The target was a family IA HAD hydrolase from Enterococcus, with the sequence: MVETFVFSSESVFLNEESQTTAAQFLDYLKRRKQRIGMVFTDQQSMNQILLAHDLAEYFDFSINGEAGRQVAHGLLDFLKDELQQGKVYFISDSLPQLQEAESLGFVPIYVNDDCYKEGVPCRAYEDYKQLHLAIIADRFEELI

The starting design was a minibinder of 92 residues, with the sequence: SPRIARLKDQLEHDEEARDDMREPLRFIIDTAEEGKMRPEIAAISKNLLILFVQAEIPGMSAGEEAYVEEQVNRATPEELRRIAEELLRKNQ

Computed backbone of the complex, before any changes:
């Protein structure tokens, strides 16, 4: 089953440890032929992050989130067909973005080292290693 | 059980599924070593290890399957690490 994974937080990729675990997760998703996208508010910031960290090859698409809308609404216009065909995960360190994404039909996932704080209303992991383990576990449950 | 039989068949005949087994075993080992086996991550790890142990041993009776589930659910992080290491070793 092909699902779509959209990452909305460039700041997670600026941390050296997070880049390593994110790259491992992206490599897993790519090996499983999943669609991988990114959304952010600044094209220059996107290019800088992807080129500086050799991550550009993992992303099938990128969306500028600053087109006068909150980030998730821009994604909805672009990913309408994908949402009707299967799950589209929205991975972010911004709770407002995740709340909007959930209301639009995305599967929200919070990734931040403060993920155990009160008030996180969705699946949450402190880093990409934990997210990676959780996604693999989901897939084994779906397989059997 | 029918679920375990399906998993066992997938692991025997699907190299992609076998690779998917090895990677989480490594993560479980690393997480235990780092002291990051928090309750939610421990629960995910335990569910995976139960499935993998039950699928590894041919002809496991329902009583044996229940025993594995009981033992893994009671396991400490160090015990989970050892189980994951043994599974990884056997499935290299």
């Amino acid at each position: 089953m092909v699902e779509t994974f959209v990452f909305s937080s460039e700041s997670v990729f600026l941390n050296e440890e997070s880049q390593t675990t994110a790259a491992q997760f992206l490599d897993y998703l790519k090996r499983r032929k999943q669609r991988i996208g990114m959304v952010f508010t600044d094209q220059q910031s996107m290019n800088q992050i992807l080129l500086a960290h050799d991550l550009a090859e993992y992303f099938d698409f990128s969306i500028n989130g600053e087109a006068g809308r909150q980030v998730a609404h821009g994604l909805l216009d672009f990913l309408k067909d994908e949402l009707q065909q299967g799950k589209v995960y929205f991975i972010s360190d911004s709770l407002p973005q995740l709340q909007e994404a959930e209301s639009l039909g995305f599967v929200p996932i919070y990734v931040n080292d403060d993920c155990y704080k009160e008030g996180v209303p969705c699946r949450a992991y402190e880093d990409y290693k934990q997210l990676h383990l959780a996604i693999i576990a989901d897939r084994f449950e779906e397989l059997i | 059980s029918p679920r375990i039989a399906r998993l066992k068949d997938q692991l025997e005949h699907d190299e992609e599924a076998r690779d998917d087994m090895r990677e989480p075993l490594r993560f479980i080992i690393d997480t235990a070593e780092e002291g990051k086996m928090r309750p939610e991550i421990a629960a995910i790890s335990k569910n995976l290890l139960i499935l993998f142990v039950q699928a590894e041993i041919p002809g496991m009776s329902a009583g044996e399957e229940a025993y594995v589930e009981e033992q893994v659910n009671r396991a400490t992080p160090e015990e989970l690490r050892r189980i994951a290491e043994e599974l990884l070793r056997k499935n290299q």

The site centred on a helix near the C-terminus of the target, where L133, A134, I136, A137 and F140 formed a hydrophobic surface that ran on to L143 and I144. It was bordered by the basic residues R31, R32 and K129 and by loops that included Y116. The binder covered this surface with three helices, using L7 from the first, P24 and F27 from the second, and I44, L48, L51 and F52 from the third. At the rim, binder E16 and D20 formed salt bridges with target R32, binder E23 with target R31, and binder E34 with target K129.

All structures and outcomes reported here were predicted rather than measured, and real binding may differ. Each design was made from, and compared with, the best one so far, termed the reference, which was initially the starting design.

The change D20Y, in the second helix of the binder, sent computed binding sharply down. The aspartate had lain against target R32 and F140 and paired with the charge of the arginine. With tyrosine, the binder could not be placed reliably on the target, so no new contacts could be assigned. The lost charge, the added bulk or both may have been responsible.

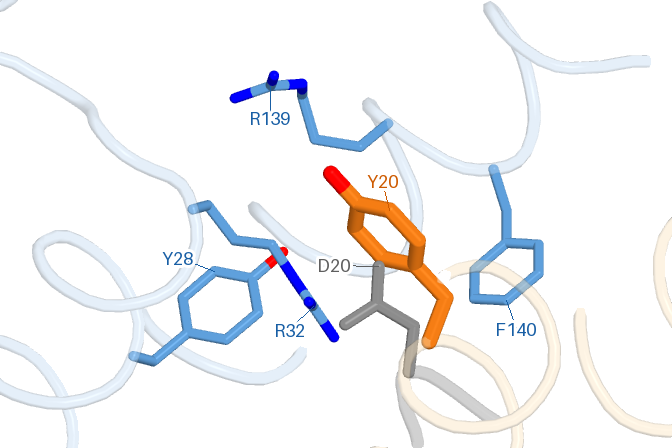
The binder change D20Y, with the old side chain in gray, the new one in orange, and target Y28, R32, R139 and F140 in blue. Dashes in these pictures mark polar contacts in a single prediction; a bond that most other predictions lack is treated as absent in the text.

The design carrying E40Q, in the third helix, was predicted to bind much more tightly. Whereas the glutamate had made no consistent contact with the target, the glutamine formed a hydrogen bond to the backbone of target A124 and rested against Y125. Binder R38 also gained a contact with target E126. An amide can donate a hydrogen bond to a backbone carbonyl, which a carboxylate cannot, and removing a negative charge beside an acidic loop probably helped as well. This design became the reference.

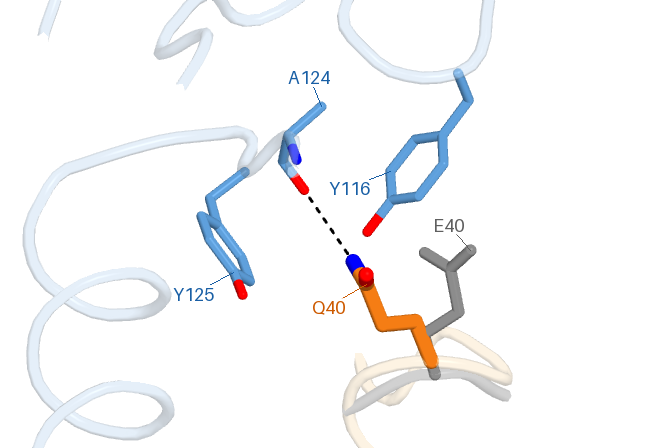
The binder change E40Q, with target Y116, A124 and Y125.

D20N was predicted to diminish binding and was not kept. In place of the salt bridge to target R32 and the contact with F140, the asparagine only grazed target Y28, R31, R32, I136 and F140. Because asparagine is nearly the same size as aspartate, the result suggested that the negative charge itself mattered here.

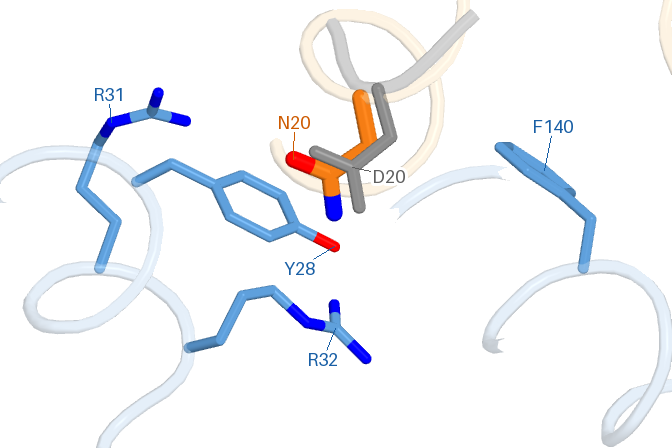
The binder change D20N, with target Y28, R31, R32 and F140.

With E23Q, one turn further along the second helix, computed binding stayed about the same, and the reference was retained. The salt bridge to target R31 was lost, leaving the glutamine in only marginal contact with target H132 and I136. This ion pair appeared to contribute little, as is common where charged groups can be solvated by water instead.

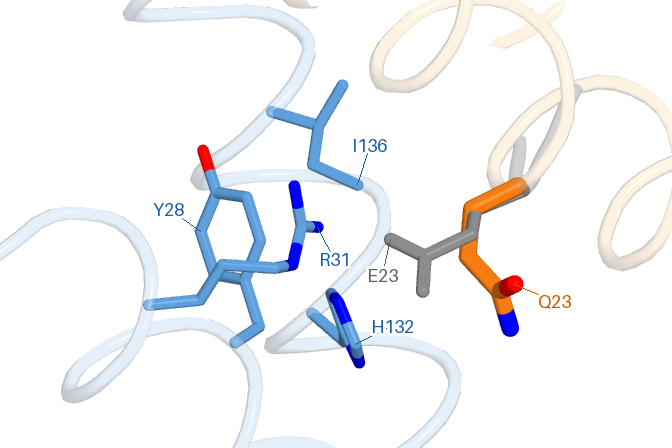
The binder change E23Q, with target Y28, R31, H132 and I136.

In the first helix, L7F was predicted to be harmless, with no advantage over the reference. The leucine had touched both F140 and I144 of the target. The phenylalanine kept only F140, which binder L51 now also reached. The larger side chain thus seemed to redistribute the hydrophobic contacts without improving them.

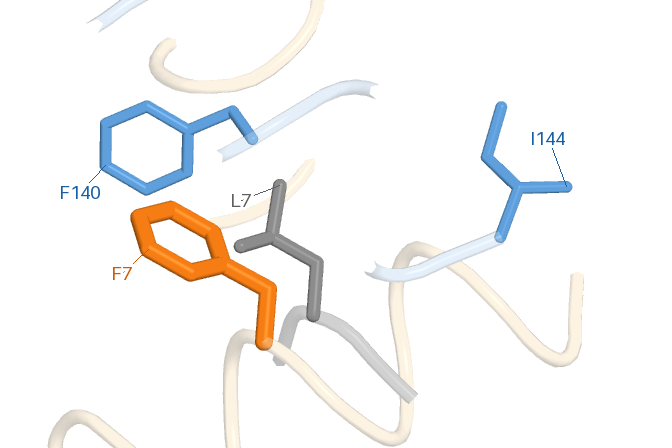
The binder change L7F, with target F140 and I144.

The F27W design, altered in the second helix, was predicted to bind far more weakly and was set aside. The phenylalanine had fitted against target K129, H132 and L133. Tryptophan kept the first two and reached target Q24, but lost L133. The larger indole probably could not sit where the phenyl ring had, and so gave up a contact with the central hydrophobic surface.

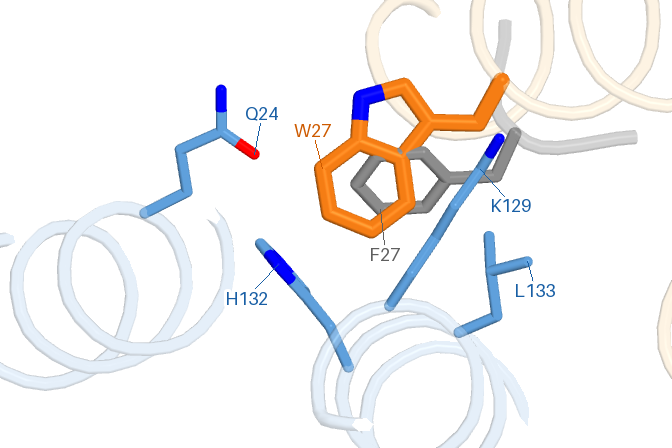
The binder change F27W, with target Q24, K129, H132 and L133.

The charge reversal E23R left computed binding essentially unchanged and was not adopted. The arginine exchanged the salt bridge with target R31 for one with target D27 and lay along Y28 and I136, but it also brought a positive charge close to R31. These gains and costs may have cancelled, although the similar result with glutamine suggested that the position was simply permissive.

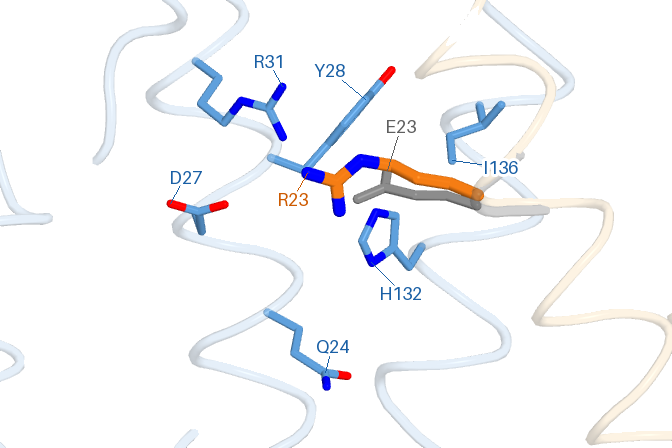
The binder change E23R, with target Q24, D27, Y28, R31, H132 and I136.

P24S, within the second helix, was predicted to boost binding. The serine contacted target I136, as the proline had, and the new interactions arose a turn away, where binder D20 now lay against target Y28 and formed a hydrogen bond with it. Proline lacks a backbone amide hydrogen and constrains a helix, so a small, less rigid replacement may have let this segment settle more closely on the target. The design, now E40Q/P24S, became the reference.

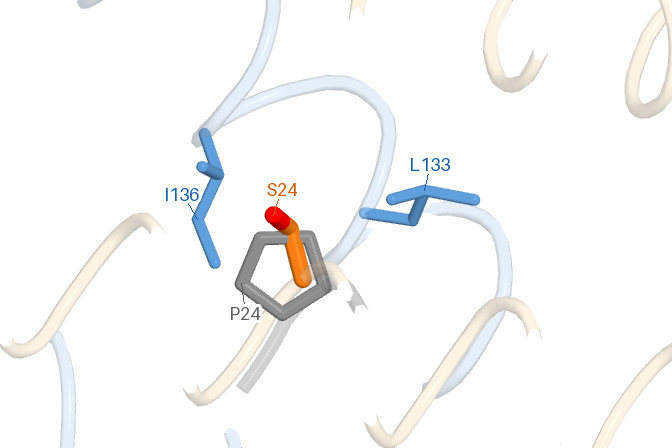
The binder change P24S, with target L133 and I136.

K36R, in the loop between the second and third helices, made no appreciable difference to computed binding, and the reference stood. Arginine preserved the salt bridge that lysine had made with target D127. Its charge also came near target K129, and the salt bridge from binder D30 to K129 was lost, apparently at little net cost.

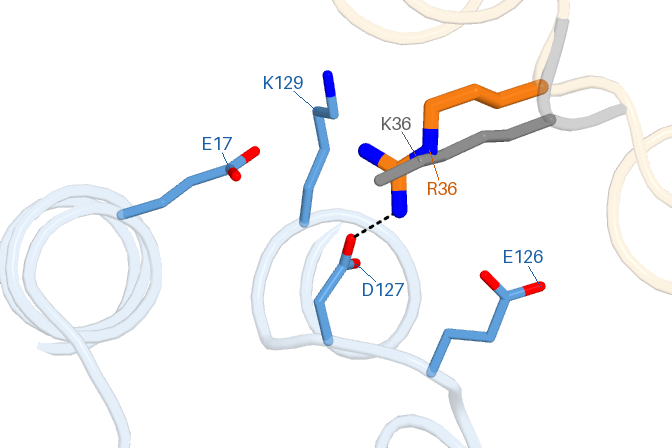
The binder change K36R, with target E17, E126, D127 and K129.

With L48Y, in the third helix, computed binding went down. The leucine had covered target A137 and F140. The tyrosine kept these, extended to L133 and I136, and formed hydrogen bonds to the backbone of I136 and A137. Elsewhere, binder D20 reached target I136 and binder E23 formed a hydrogen bond with target H132, while binder S24 lost its contact with I136. The added contacts did not account for the decline, though a bulky, polar ring may have crowded a space better suited to leucine. The change was dropped.

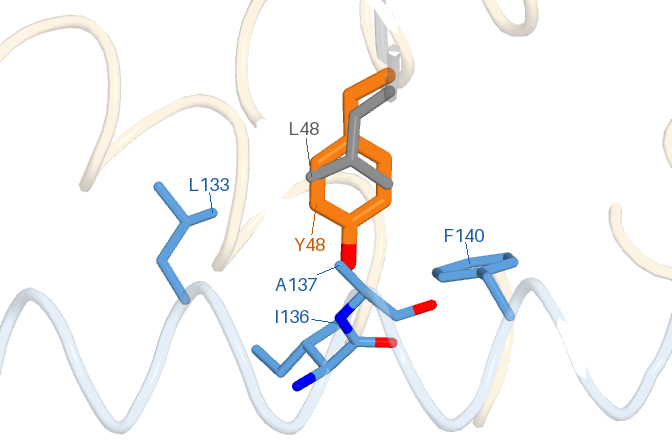
The binder change L48Y, with target L133, I136, A137 and F140.

When E23Q was made in the E40Q/P24S background, it was again predicted to be neutral and was not carried forward. The glutamine gave up the salt bridge to target R31 and leaned on target I136. Binder K36 lost its salt bridge with target D127, and binder R38 its close packing against target E126. None of these interactions appeared decisive.

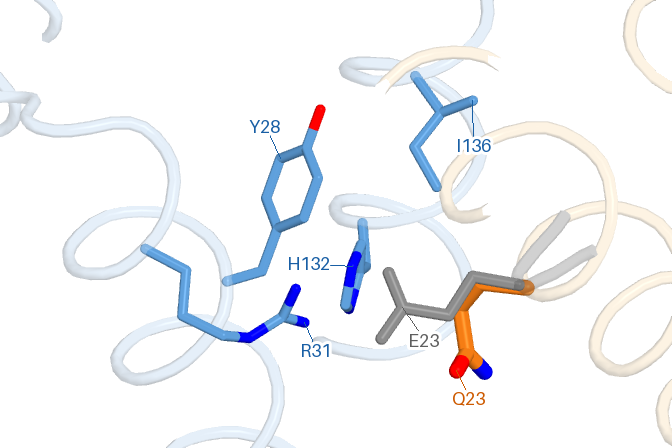
The binder change E23Q in the E40Q/P24S background, with target Y28, R31, H132 and I136.

The Q10M design was predicted to bind about as tightly as the reference, which it did not replace. In the first helix, the glutamine had only brushed target L143, whereas the methionine made full contact with both L143 and F140. Binder R38 again lost its packing against target E126. Extra hydrophobic contact at this end of the site seemed to bring no net return.

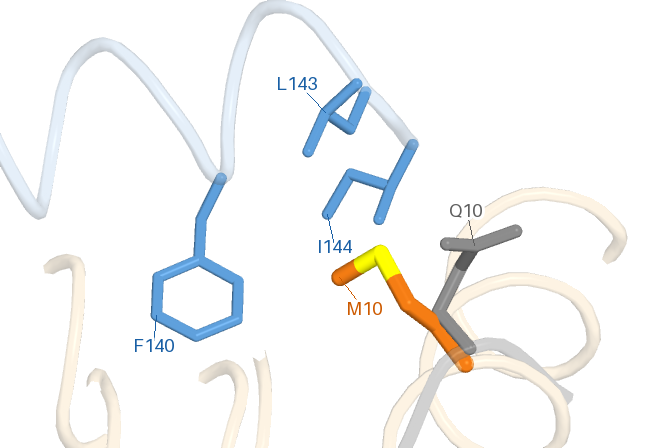
The binder change Q10M, with target F140, L143 and I144.

The loop change R38I was predicted to be very harmful and was rejected. The arginine had stretched across target Y116 and E126, forming a salt bridge with the latter. Isoleucine found no lasting partner, and the binder shifted on the target. Binder R3 and L7 left target I144 for E142 and L143, respectively, and binder E16 exchanged its backbone hydrogen bond with target R32 for a salt bridge with K33. Such distant effects suggested that the long, positively charged side chain helped to hold the whole binder in register.

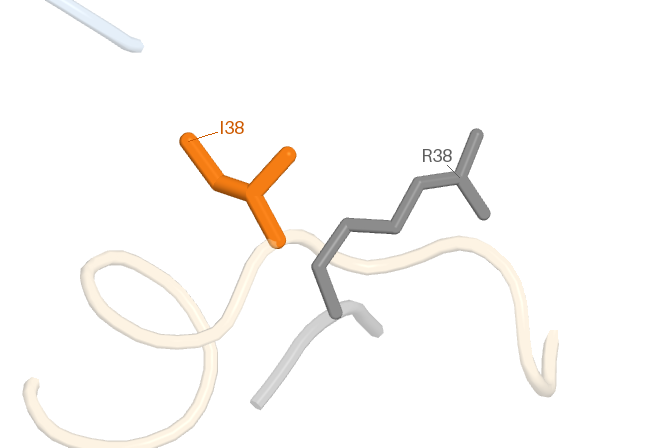
The binder change R38I, with the old binder laid onto the new pose and no target residue near enough to be drawn.

With S24T, the binder was predicted to bind more weakly, so serine was kept. The threonine contacted target L133 instead of I136, while binder I28 lost its own contact with L133. The salt bridges from binder D30 and K36 to target K129 and D127 also disappeared. Threonine branches next to the backbone, and its extra methyl group may have hindered the close fit of this helix, as the proline ring perhaps had.

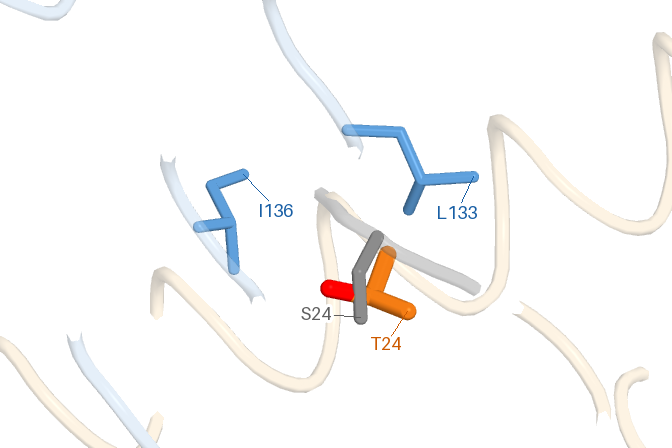
The binder change S24T, with target L133 and I136.

D20H lowered computed binding and was not retained. The histidine lay against target Y28, R32 and F140, but made neither the hydrogen bond to Y28 nor the salt bridge to R32. Binder E16 also lost its contacts with target R32, and binder L7 its contact with target I144, although binder L48 gained target L133. Together with the tyrosine and asparagine designs, this pointed to a need for the carboxylate at position 20.

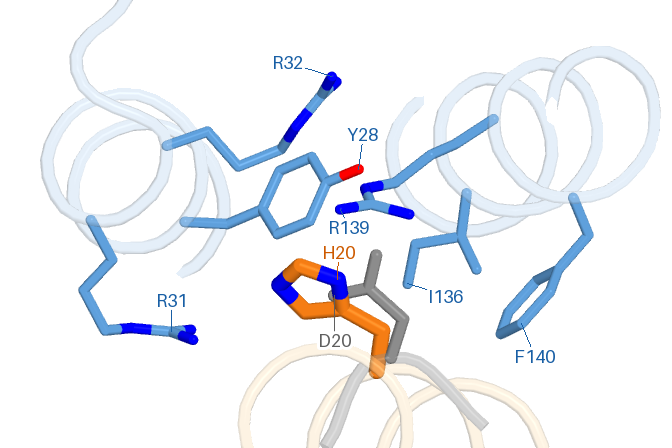
The binder change D20H, with target Y28, R31, R32, I136, R139 and F140.

Near the binder's N-terminus, R3P was predicted to be harmless, and the reference stayed as it was. Proline kept the contact with target I144 but could not replace the salt bridge to target E141, and binder D30 no longer paired with target K129. Proline is usually accommodated in the first turn of a helix, which may explain why it cost nothing evident here yet was less favored than serine at position 24.

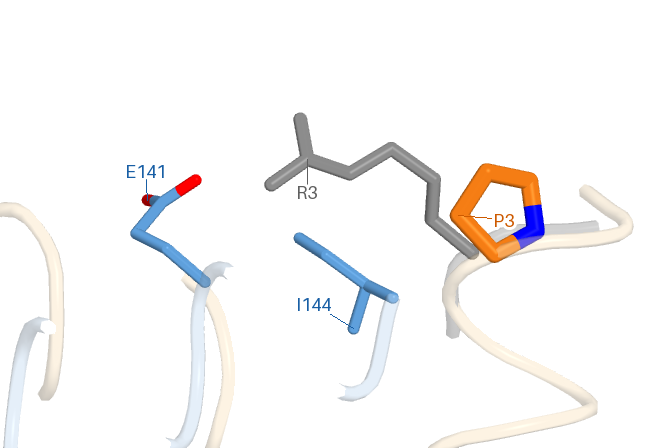
The binder change R3P, with target E141 and I144.

T31W, in the second helix, had little effect on computed binding and was not adopted. The threonine had scarcely reached target K129, whereas the tryptophan spread over K129, Q130 and L133. Binder I41 and L48 gained contacts with target L133, and binder E23 a hydrogen bond with target H132. Against this, binder I28 lost target L133, and binder E34 and K36 lost their salt bridges to target K129 and D127. The large ring seemed to trade one set of interactions for another of similar worth.

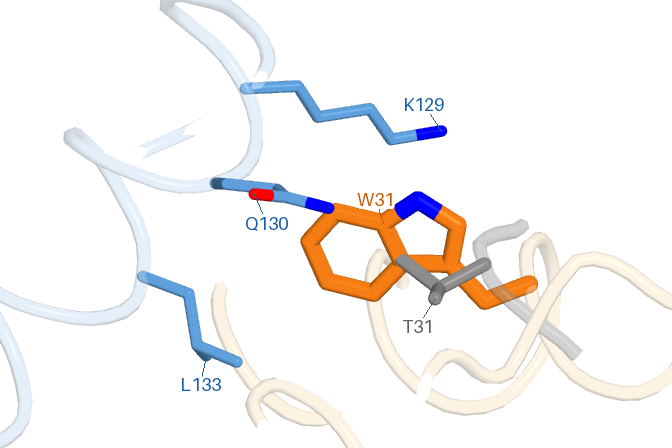
The binder change T31W, with target K129, Q130 and L133.

R6M, in the first helix, was predicted to be neither helpful nor harmful, leaving the reference in place. Methionine touched target I144 as arginine had, which suggested that a long aliphatic chain was enough for this contact. Binder E23 gained a hydrogen bond to target H132, while binder D30 and K36 lost their salt bridges and binder R38 its packing against target E126.

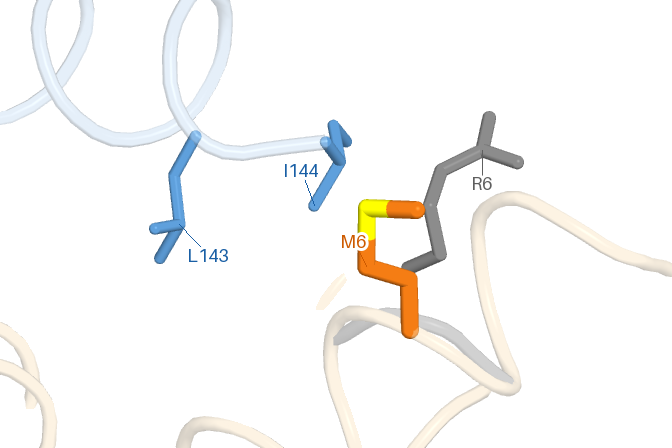
The binder change R6M, with target L143 and I144.

The best design of the series was therefore E40Q/P24S, which had a confidently modelled interface and was predicted to bind much more tightly than the starting design. Its sequence was: SPRIARLKDQLEHDEEARDDMRESLRFIIDTAEEGKMRPQIAAISKNLLILFVQAEIPGMSAGEEAYVEEQVNRATPEELRRIAEELLRKNQ

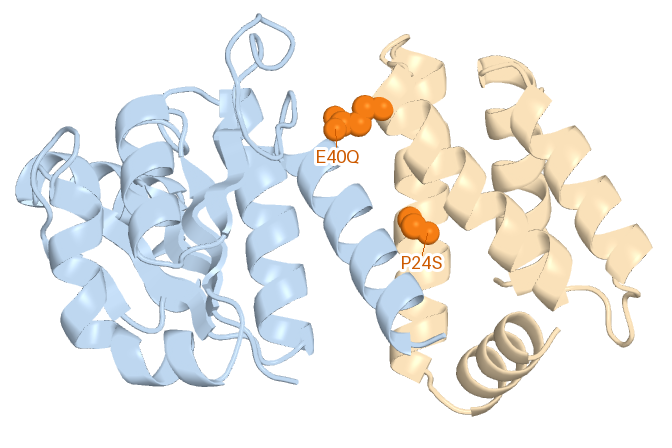
The whole final complex, with the target in pale blue, the binder in pale orange, and the side chains introduced by E40Q/P24S as orange spheres.

Taken together, the predictions favored a binder that covered the target's hydrophobic surface with closely fitting side chains. Binder F27, I28 and I44 met target L133, binder L7, L11, L48 and F52 surrounded target F140, and binder L51 reached target I144. Of the positions varied in this core, 27 was better served by phenylalanine than tryptophan, 48 by leucine than tyrosine, and 24 by a small serine than by proline or threonine. Around the core, the predictions favored three specific polar residues on the binder: aspartate at 20 for target R32 and Y28, arginine at 38 for target Y116 and E126, and a neutral hydrogen bond donor, glutamine, at 40 for the backbone of target A124.

The changes to avoid, on this evidence, were removing the charge at binder position 20 or 38, placing an acid at 40, and adding bulk at 24, 27 or 48. Binder positions 3, 6, 7, 10, 23, 31 and 36 accepted the replacements tried without predicted benefit, and several salt bridges at the rim could be lost at little apparent cost. Additional contacts did not in themselves raise computed binding, which appeared to depend on an uncrowded hydrophobic core held in position by a few well-matched polar groups.